Student: The target is an Hpt domain-containing protein from Runella, possibly just one domain of it: MIDYNRLQQIYGDDKSYIAEMFETFLQDALPDFGLIPDFIVRQDWGSLAQLIHKVKPSLGMVGLSDLEEQLNEIEMRAKTNPNASQIEALWQSAQGDLEKAVIILRDTMTKF

The starting design is a 68-residue minibinder: ERRRRRRRAEDEELERAAREFIEEYVPPMSDFAYIFLEKMLERFREGGPASRRQLEAVFEFFYDRLRQ

A model of the two together, with the target as the first chain:
């Protein structure tokens, strides 16, 4: 679900700017999310937290505020009290939501 | 005229602060944030009142998220 209040706060009504940022997310940020499963399987919680910290703001920049919070929860657990099955479950839910979000971002861009 | 000169100086200061933030916080931690901020700086250099507000909003957004 796209947080249009966030998009207005950052970009105003500049739809071409929003579309450029959606494209930047899809091309440049989204591939890095694909690294997350490997760190979870390896239980490399330090690298997981660092990767999520790096990519998490990209979700907010394209209005995926709920996903940003989901990733923030994974990052915090990896830093403080990691549990492999809990982190995997949180990631599977976020991954499913991310797949849906990609479809929504692309569809929204066609309506600009 | 005096307002234009002051405003241009303020815009240059804001761009320098954003560049320093990008270089200080971003490259070792987030290639993506770097790409986004570079695109926003390009838009900012093109001018206009909305561009300053947009840059300030993004600067605050990334500052809050990356300084953790």
């Amino acid at each position: 679900m796209i947080d249009y209040n966030r998009l207005q706060q950052i970009y105003g009504d500049d739809k071409s700017y929003i579309a450029e940022m959606f494209e930047t997310f899809l091309q440049d940020a989204l591939p890095d999310f694909g690294l997350i499963p490997d760190f979870i399987v390896r239980q490399d919680w330090g690298s997981l937290a660092q990767l999520i910290h790096k990519v998490k703001p990209s979700l907010g920049m394209v209005g995926l505020s709920d996903l940003e919070e989901q990733l923030n929860e994974i990052e915090m657990r990896a830093k403080t009290n990691p549990n492999a099955s809990q982190i995997e479950a949180l990631w599977q839910s976020a991954q499913g939501d991310l797949e849906k979000a990609v479809i929504i971002l692309r569809d929204t861009m066609t309506k600009f | 005229e005096r307002r234009r000169r002051r405003r241009r100086a303020e815009d240059e200061e804001l761009e320098r602060a954003a560049r320093e933030f990008i270089e200080e916080y971003v490259p070792p931690m987030s290639d993506f944030a770097y790409i986004f901020l570079e695109k926003m700086l390009e838009r900012f250099r093109e001018g206009g009142p909305a561009s300053r507000r947009q840059l300030e909003a993004v600067f605050e957004f990334f500052y809050d998220r990356l300084r953790q």

How does it sit on the target?

Tutor: Its placement is uncertain, so no contacts can be assigned. All the structures here are modeled, and every effect on binding is a prediction drawn from them.

Student: What does mutating methionine 40 to asparagine, in the binder's second helix, do?

Tutor: It is predicted to be neutral. A greasy side chain becomes polar, but neither version finds a reliable position. The starting design remains the current lead.

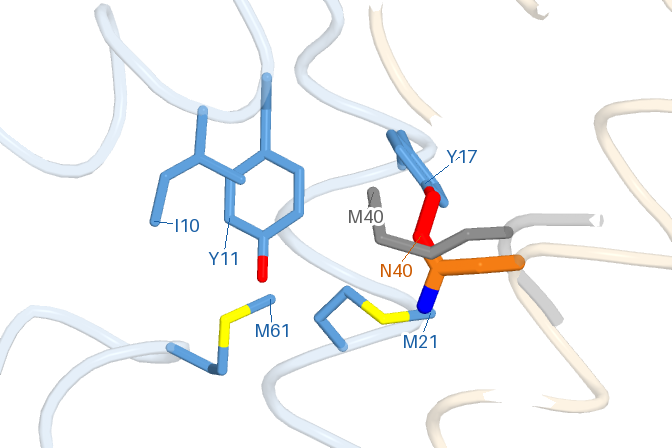
Methionine 40 to asparagine near target Ile10, Tyr11 and Tyr17, with the old side chain gray, the new one orange and target residues blue. Each close-up shows one of several predicted models, with close polar atoms joined by dashes; some don't hold up in repeat predictions, and the text doesn't count them.

Student: And alanine 57 to leucine with phenylalanine 62 to tyrosine, in the third helix?

Tutor: That pair is predicted to be harmless, with no gain. Extra bulk and a hydroxyl leave the placement unresolved, so neither carries forward.

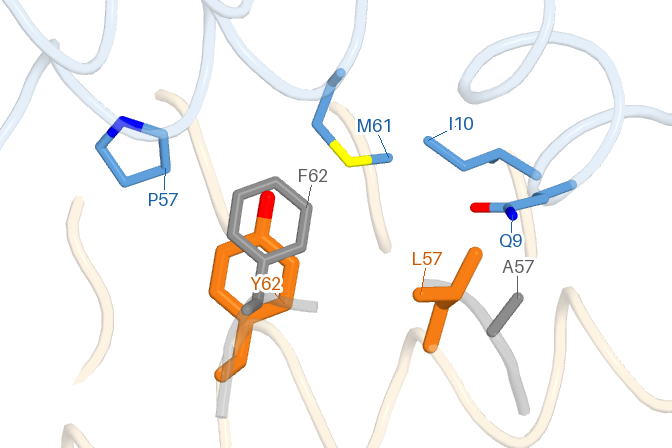
Alanine 57 to leucine and phenylalanine 62 to tyrosine, with target Gln9, Ile10, Pro57 and Met61.

Student: What about phenylalanine 32 to threonine in the second helix, plus glutamine 68 to methionine at the tail?

Tutor: The calculation rates this mutant about level with the current lead, which stays. There is still no dependable interface to interpret.

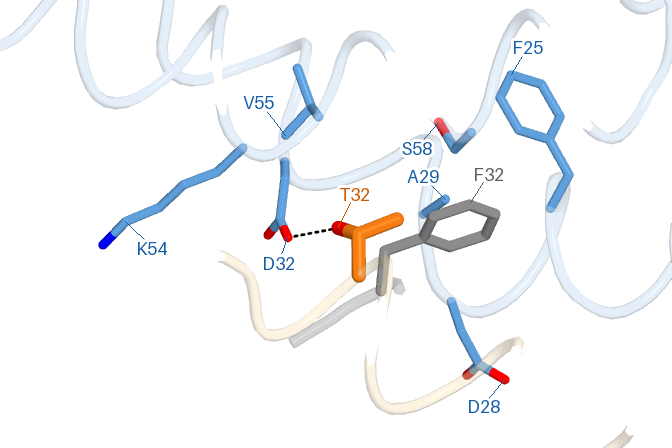
Phenylalanine 32 to threonine, with target Phe25, Ala29 and Ser58.

Student: Suppose we mutate methionine 40 to leucine and arginine 43 to leucine.

Tutor: That comes out behind in the prediction and is dropped. The second helix loses a positive charge, but with both placements uncertain, no contact explains the result.

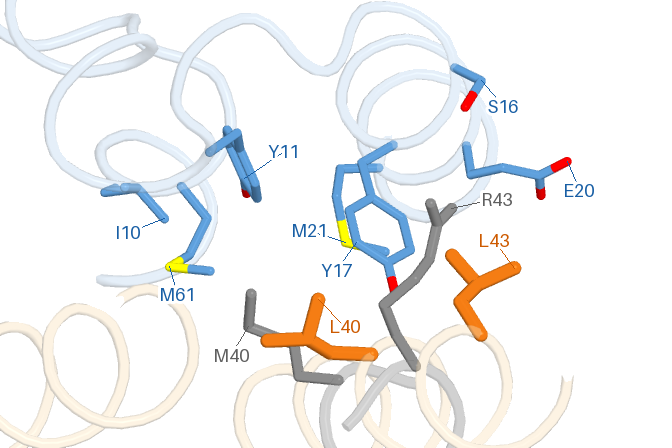
Methionine 40 to leucine and arginine 43 to leucine, with target Tyr11, Tyr17 and Glu20.

Student: How about phenylalanine 36 to leucine with phenylalanine 61 to histidine?

Tutor: Together they are predicted to be neutral and are not kept, although a defined pose appears. Binder Leu36 rests against target Met21 and Met61. Binder His61 hydrogen-bonds to the target's Arg6 and Pro57 backbone, and lies against its Gly60 and Met61.

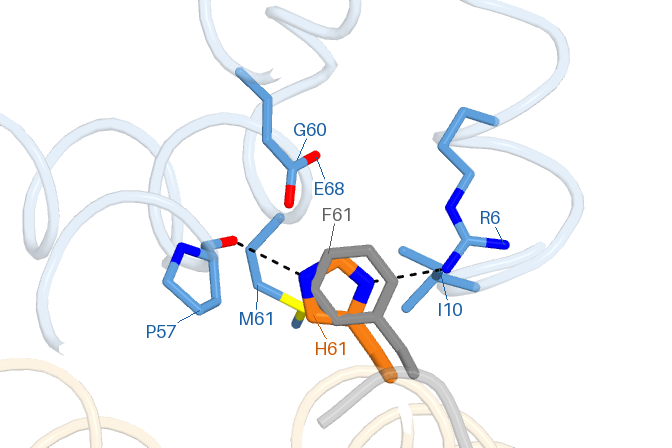
Phenylalanine 61 to histidine, with target Arg6, Pro57, Gly60 and Met61.

Student: What of proline 28 to glutamate, ending the first helix, and serine 30 to asparagine in the following loop?

Tutor: This mutant is favored by the calculation and becomes the current lead. The previously unplaced binder settles, with its Glu28 hydrogen-bonding to target His53. Its Asn30 hydrogen-bonds to target Asp32 and leans on target Lys54. Both suit this polar patch, though their contributions cannot be separated.

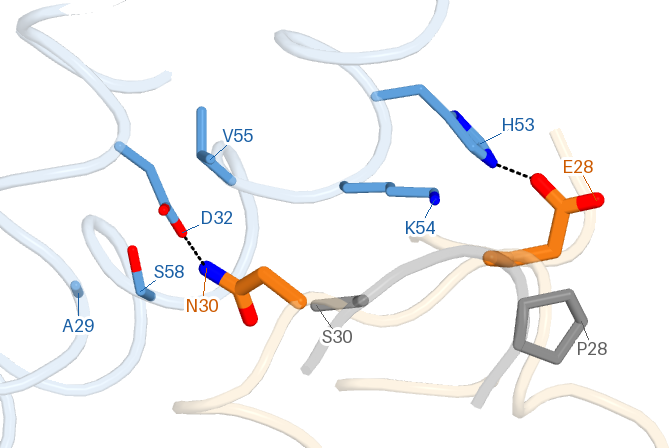
Proline 28 to glutamate and serine 30 to asparagine, with target Asp32, His53 and Lys54.

Student: And leucine 66 to glutamate, in the third helix?

Tutor: It is predicted to be harmful, so leucine stays. The backbone of binder Leu66 hydrogen-bonds to target His53, whereas the mutant has no reliable placement. Glutamate has the same backbone, so perhaps the spot prefers a nonpolar side chain to a charge.

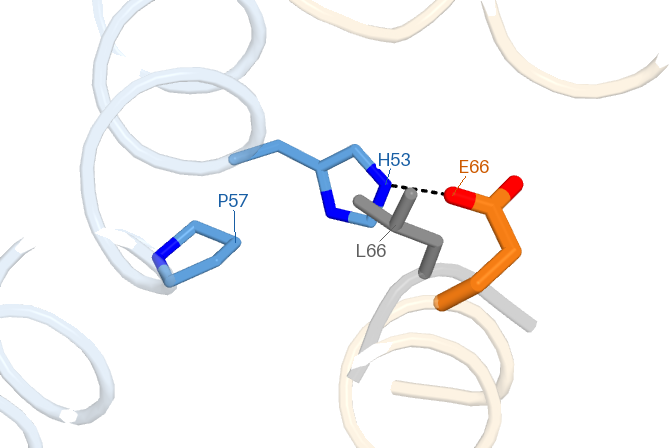
Leucine 66 to glutamate, with target His53 and Pro57.

Student: What happens with phenylalanine 36 to leucine and lysine 39 to alanine, in the second helix?

Tutor: The pair comes out ahead in the prediction and joins the current lead. Binder Phe36 touches target Tyr11, Met21 and Met61; leucine keeps the methionines. Binder Lys39 forms a salt bridge with target Glu20, while alanine only grazes target Tyr17. Binder Asn30 also loses its bond to target Asp32. Leucine may fit the methionines more comfortably, but these losses don't explain a gain, and neither mutation can claim it alone.

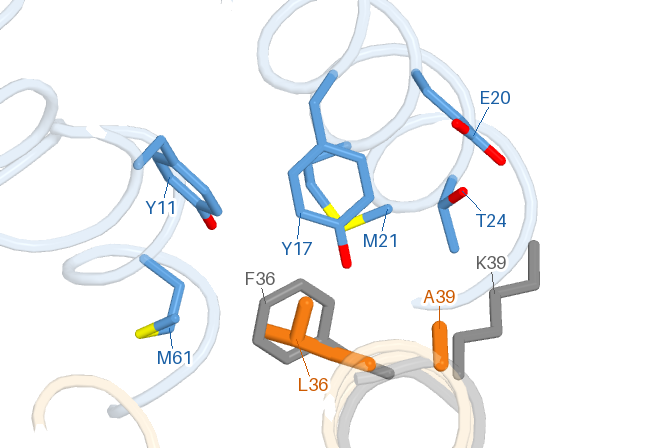
Phenylalanine 36 to leucine and lysine 39 to alanine, with target Tyr17, Glu20, Met21 and Met61.

Student: Consider glutamate 28 to aspartate with phenylalanine 32 to tryptophan.

Tutor: That is strongly disfavored by the calculation and discarded. In the current lead, binder Glu28 reaches target His53, and binder Phe32 nestles among target Thr24, Phe25, Ala29, Ser58 and Met61. The mutant loses its defined pose. The shorter acid may fall short, the larger ring may crowd the pocket, or both.

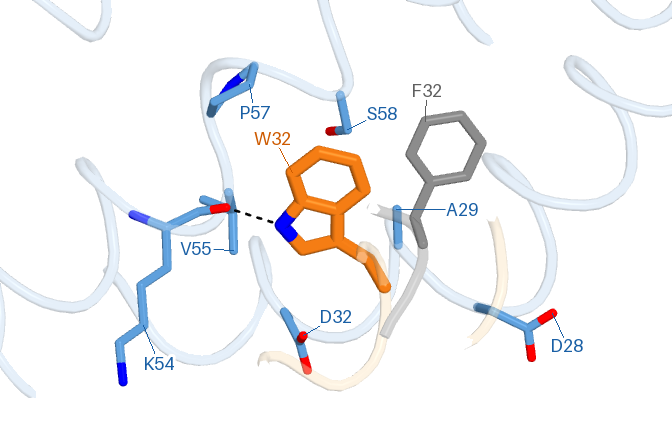
Phenylalanine 32 to tryptophan, with target Asp28, Ala29 and Ser58.

Student: What about methionine 29 to alanine, in the loop?

Tutor: It is predicted to be highly deleterious, so methionine stays. Binder Met29 only brushes target Lys54, yet with alanine the placement becomes uncertain. That faint contact can't account for it; perhaps the larger side chain supports the binder's own loop.

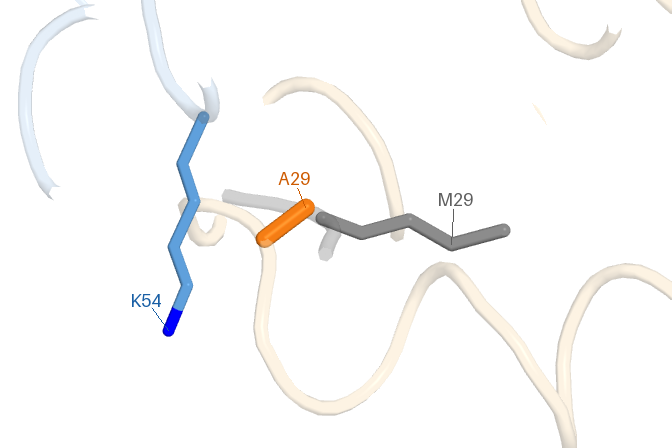
Methionine 29 to alanine, with target Lys54.

Student: And phenylalanine 61 to histidine with phenylalanine 62 to isoleucine?

Tutor: This mutant comes out behind in the prediction and is set aside. Both binder phenylalanines lie against target Pro57 and Met61, and both replacements lose the proline. Binder His61 adds hydrogen bonds to target Arg6 and Glu68, and binder Phe32 and Arg65 gain contacts, apparently without compensating.

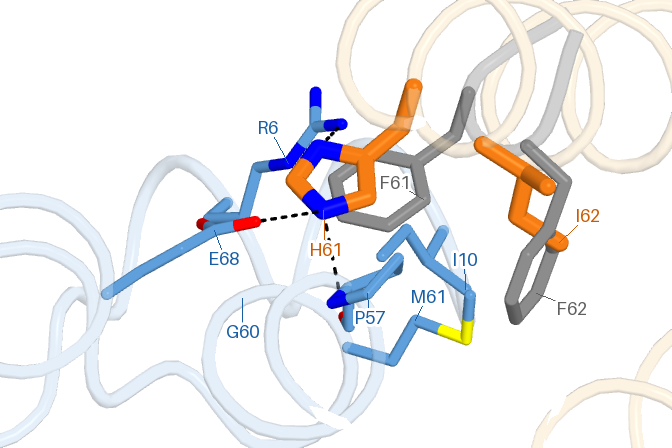
Phenylalanine 61 to histidine and phenylalanine 62 to isoleucine, with target Arg6, Pro57, Met61 and Glu68.

Student: How do aspartate 31 to glutamate and phenylalanine 32 to glycine fare?

Tutor: They are predicted to be neutral, and the current lead stands. Binder residue 31 loses its faint touch on target Asp28, and glycine largely vacates the pocket, skimming target Ala29 and Ser58. However, binder Leu36 now reaches target Thr24 and Phe25, and binder Asn30 makes a backbone hydrogen bond with target Lys54. These may offset the missing ring.

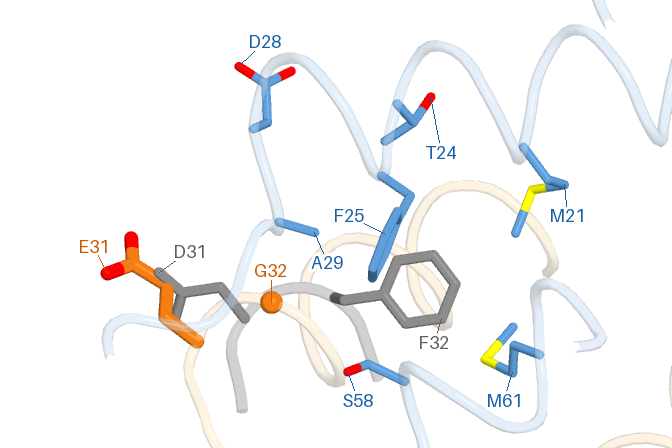
Aspartate 31 to glutamate and phenylalanine 32 to glycine, with target Phe25, Asp28, Ala29 and Ser58.

Student: What does phenylalanine 61 to histidine do alone?

Tutor: It is predicted to be beneficial and enters the current lead. Phenylalanine simply rests against target Arg6, Pro57, Gly60 and Met61. Histidine still lies on the latter two, while its ring nitrogens allow hydrogen bonds to the target's Arg6 and Pro57 backbone. Binder Phe32 also gains target Asp28. This points to isoleucine at binder position 62 as the liability in the earlier pair.

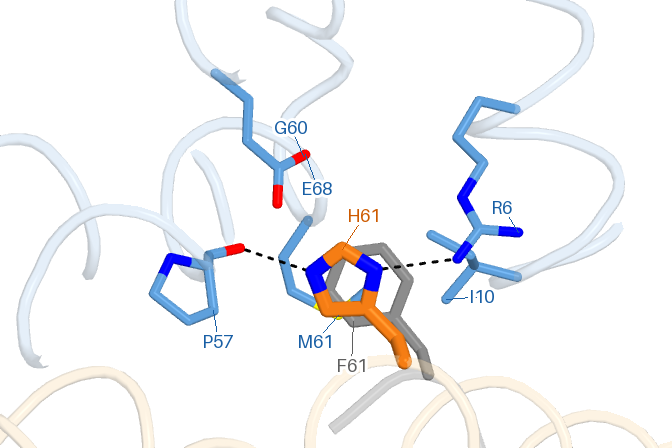
Phenylalanine 61 to histidine, with target Arg6, Pro57, Gly60 and Met61.

Student: And phenylalanine 32 to methionine?

Tutor: The calculation disfavors it, so phenylalanine stays. Methionine retains target Thr24, Phe25, Ala29 and Ser58 but loses target Asp28 and Met61, while binder Glu28 gains contact with target His53. Lost coverage alone is no explanation, given the glycine mutant; methionine may fill the pocket imperfectly without letting neighbors compensate.

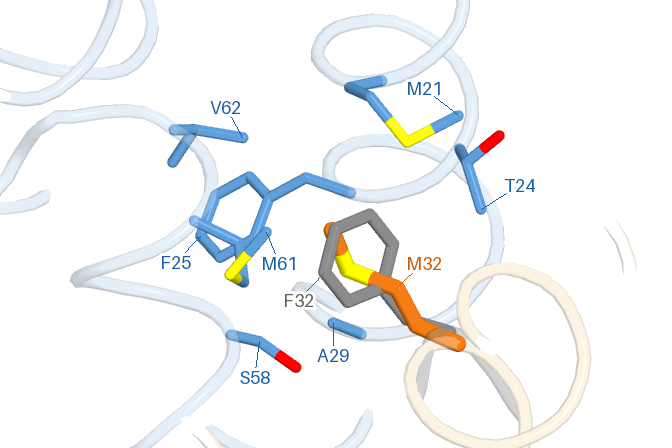
Phenylalanine 32 to methionine, with target Thr24, Phe25, Ser58 and Met61.

Student: What about methionine 29 to leucine?

Tutor: Leucine is predicted to be helpful and carries forward. Like methionine, it just grazes target Lys54, so the contacts offer no reason. Alongside the alanine result, it suggests that a sizable nonpolar side chain steadies the binder's loop.

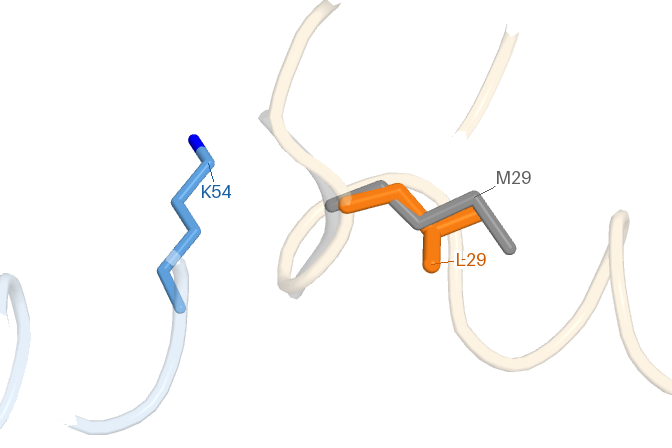
Methionine 29 to leucine, with target Lys54.

Student: Suppose we mutate alanine 57 to valine.

Tutor: That comes out ahead in the prediction and becomes the current lead. Alanine brushes target Arg6; valine also reaches lightly toward target Gln9 and Ile10, and binder Met40 gains Ile10 too. Binder Asn30, Arg53 and Gln54 lose contacts with the target's Lys54, Gln9 backbone and Tyr11, respectively. A snugger nonpolar fit around target Ile10 may outweigh those losses.

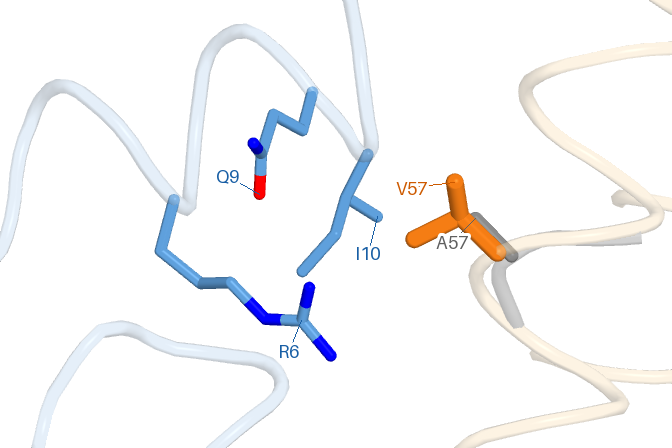
Alanine 57 to valine, with target Arg6, Gln9 and Ile10.

Student: And histidine 61 to tyrosine?

Tutor: It is predicted to be deleterious, so histidine stays. Tyrosine hydrogen-bonds to target Arg6 and Glu68 but gives up the bond to the target's Pro57 backbone, and binder Arg65 loses contact with target Glu68. Phenylalanine lacks that backbone bond too, which suggests it matters.

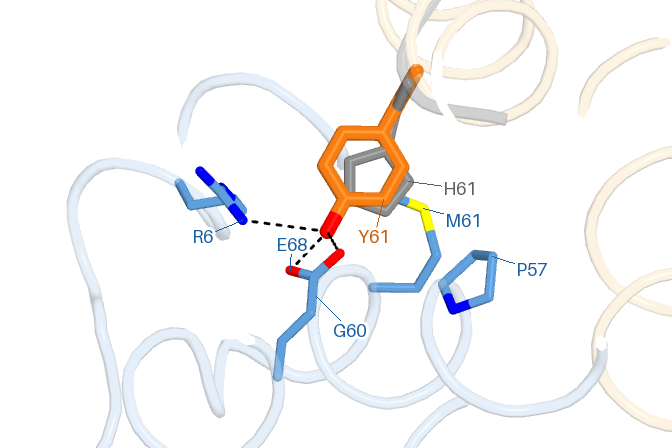
Histidine 61 to tyrosine, with target Arg6, Pro57 and Glu68.

Student: What does aspartate 31 to glycine do?

Tutor: It is predicted to be harmless but is not adopted. Binder Asp31 sits against target Asp28, an acid beside an acid, whereas glycine hardly reaches it. Relieved repulsion may be balanced by lost contact or a floppier helix.

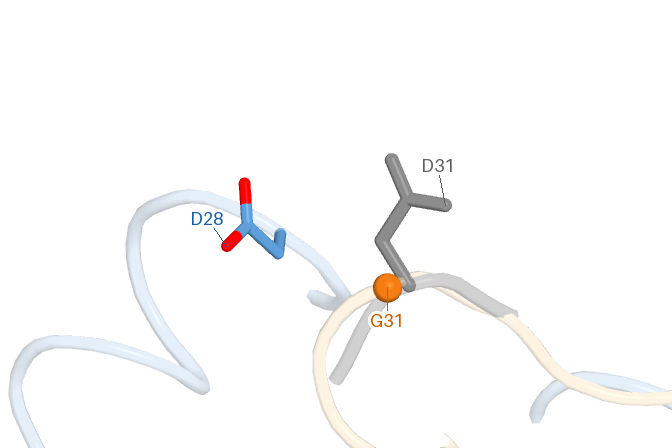
Aspartate 31 to glycine, with target Asp28.

Student: And arginine 5 to alanine, in the first helix?

Tutor: The prediction is essentially unchanged, as is the current lead. Neither side chain has a lasting contact with the target.

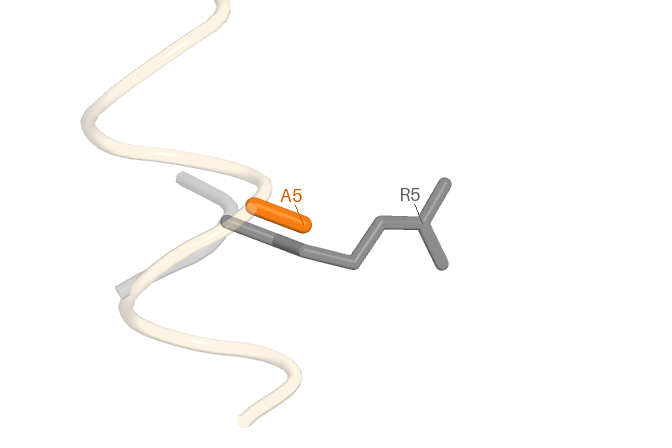
Arginine 5 to alanine, with no target residue close enough to draw.

Student: Which design is best overall?

Tutor: The one carrying Glu28, Leu29, Asn30, Leu36, Ala39, Val57 and His61, which comes out far ahead of the start in the prediction, with a confidently modeled interface: ERRRRRRRAEDEELERAAREFIEEYVPELNDFAYILLEAMLERFREGGPASRRQLEVVFEHFYDRLRQ

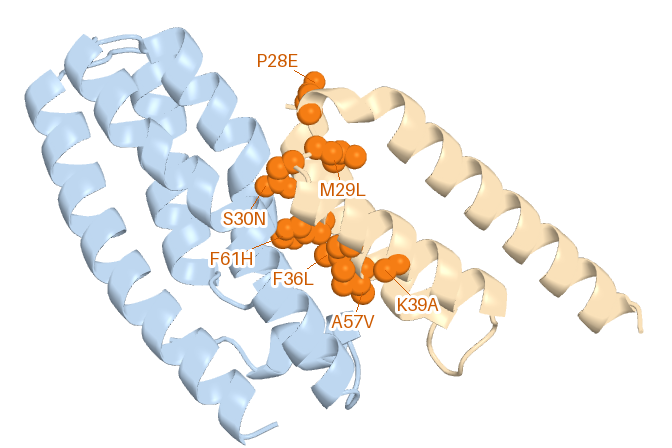
The final complex, with the target pale blue, the binder pale orange and side chains that differ from the start as orange spheres.

Student: So what does this target want from a binder?

Tutor: The predictions favor a nonpolar center with well-placed polar edges. Binder Phe32 fills the pocket around target Phe25, while binder Leu36, Val58 and Phe62 gather around target Met61. Binder Met40 covers target Ile10, Tyr11 and Tyr17, and binder Leu66 rests on target His53 and Pro57.

At the edges, they favor histidine at binder position 61, bridging the target's Arg6 and Pro57 backbone, and the pairing of binder Glu28 and Asn30, which end up hydrogen-bonded to target His53 and Ser58. Binder Arg43 and Arg65 form salt bridges with target Asp14 and Glu68, though neither is tested alone. Leucine at binder position 29 and valine at 57 are preferred despite their light contacts.

In the binder, the predictions argue against alanine at 29, methionine at 32, tyrosine at 61, glutamate at 66 and probably isoleucine at 62. Aspartate at 28 with tryptophan at 32 is strongly disfavored as a pair, and leucines at 40 and 43 are jointly disfavored in the starting design.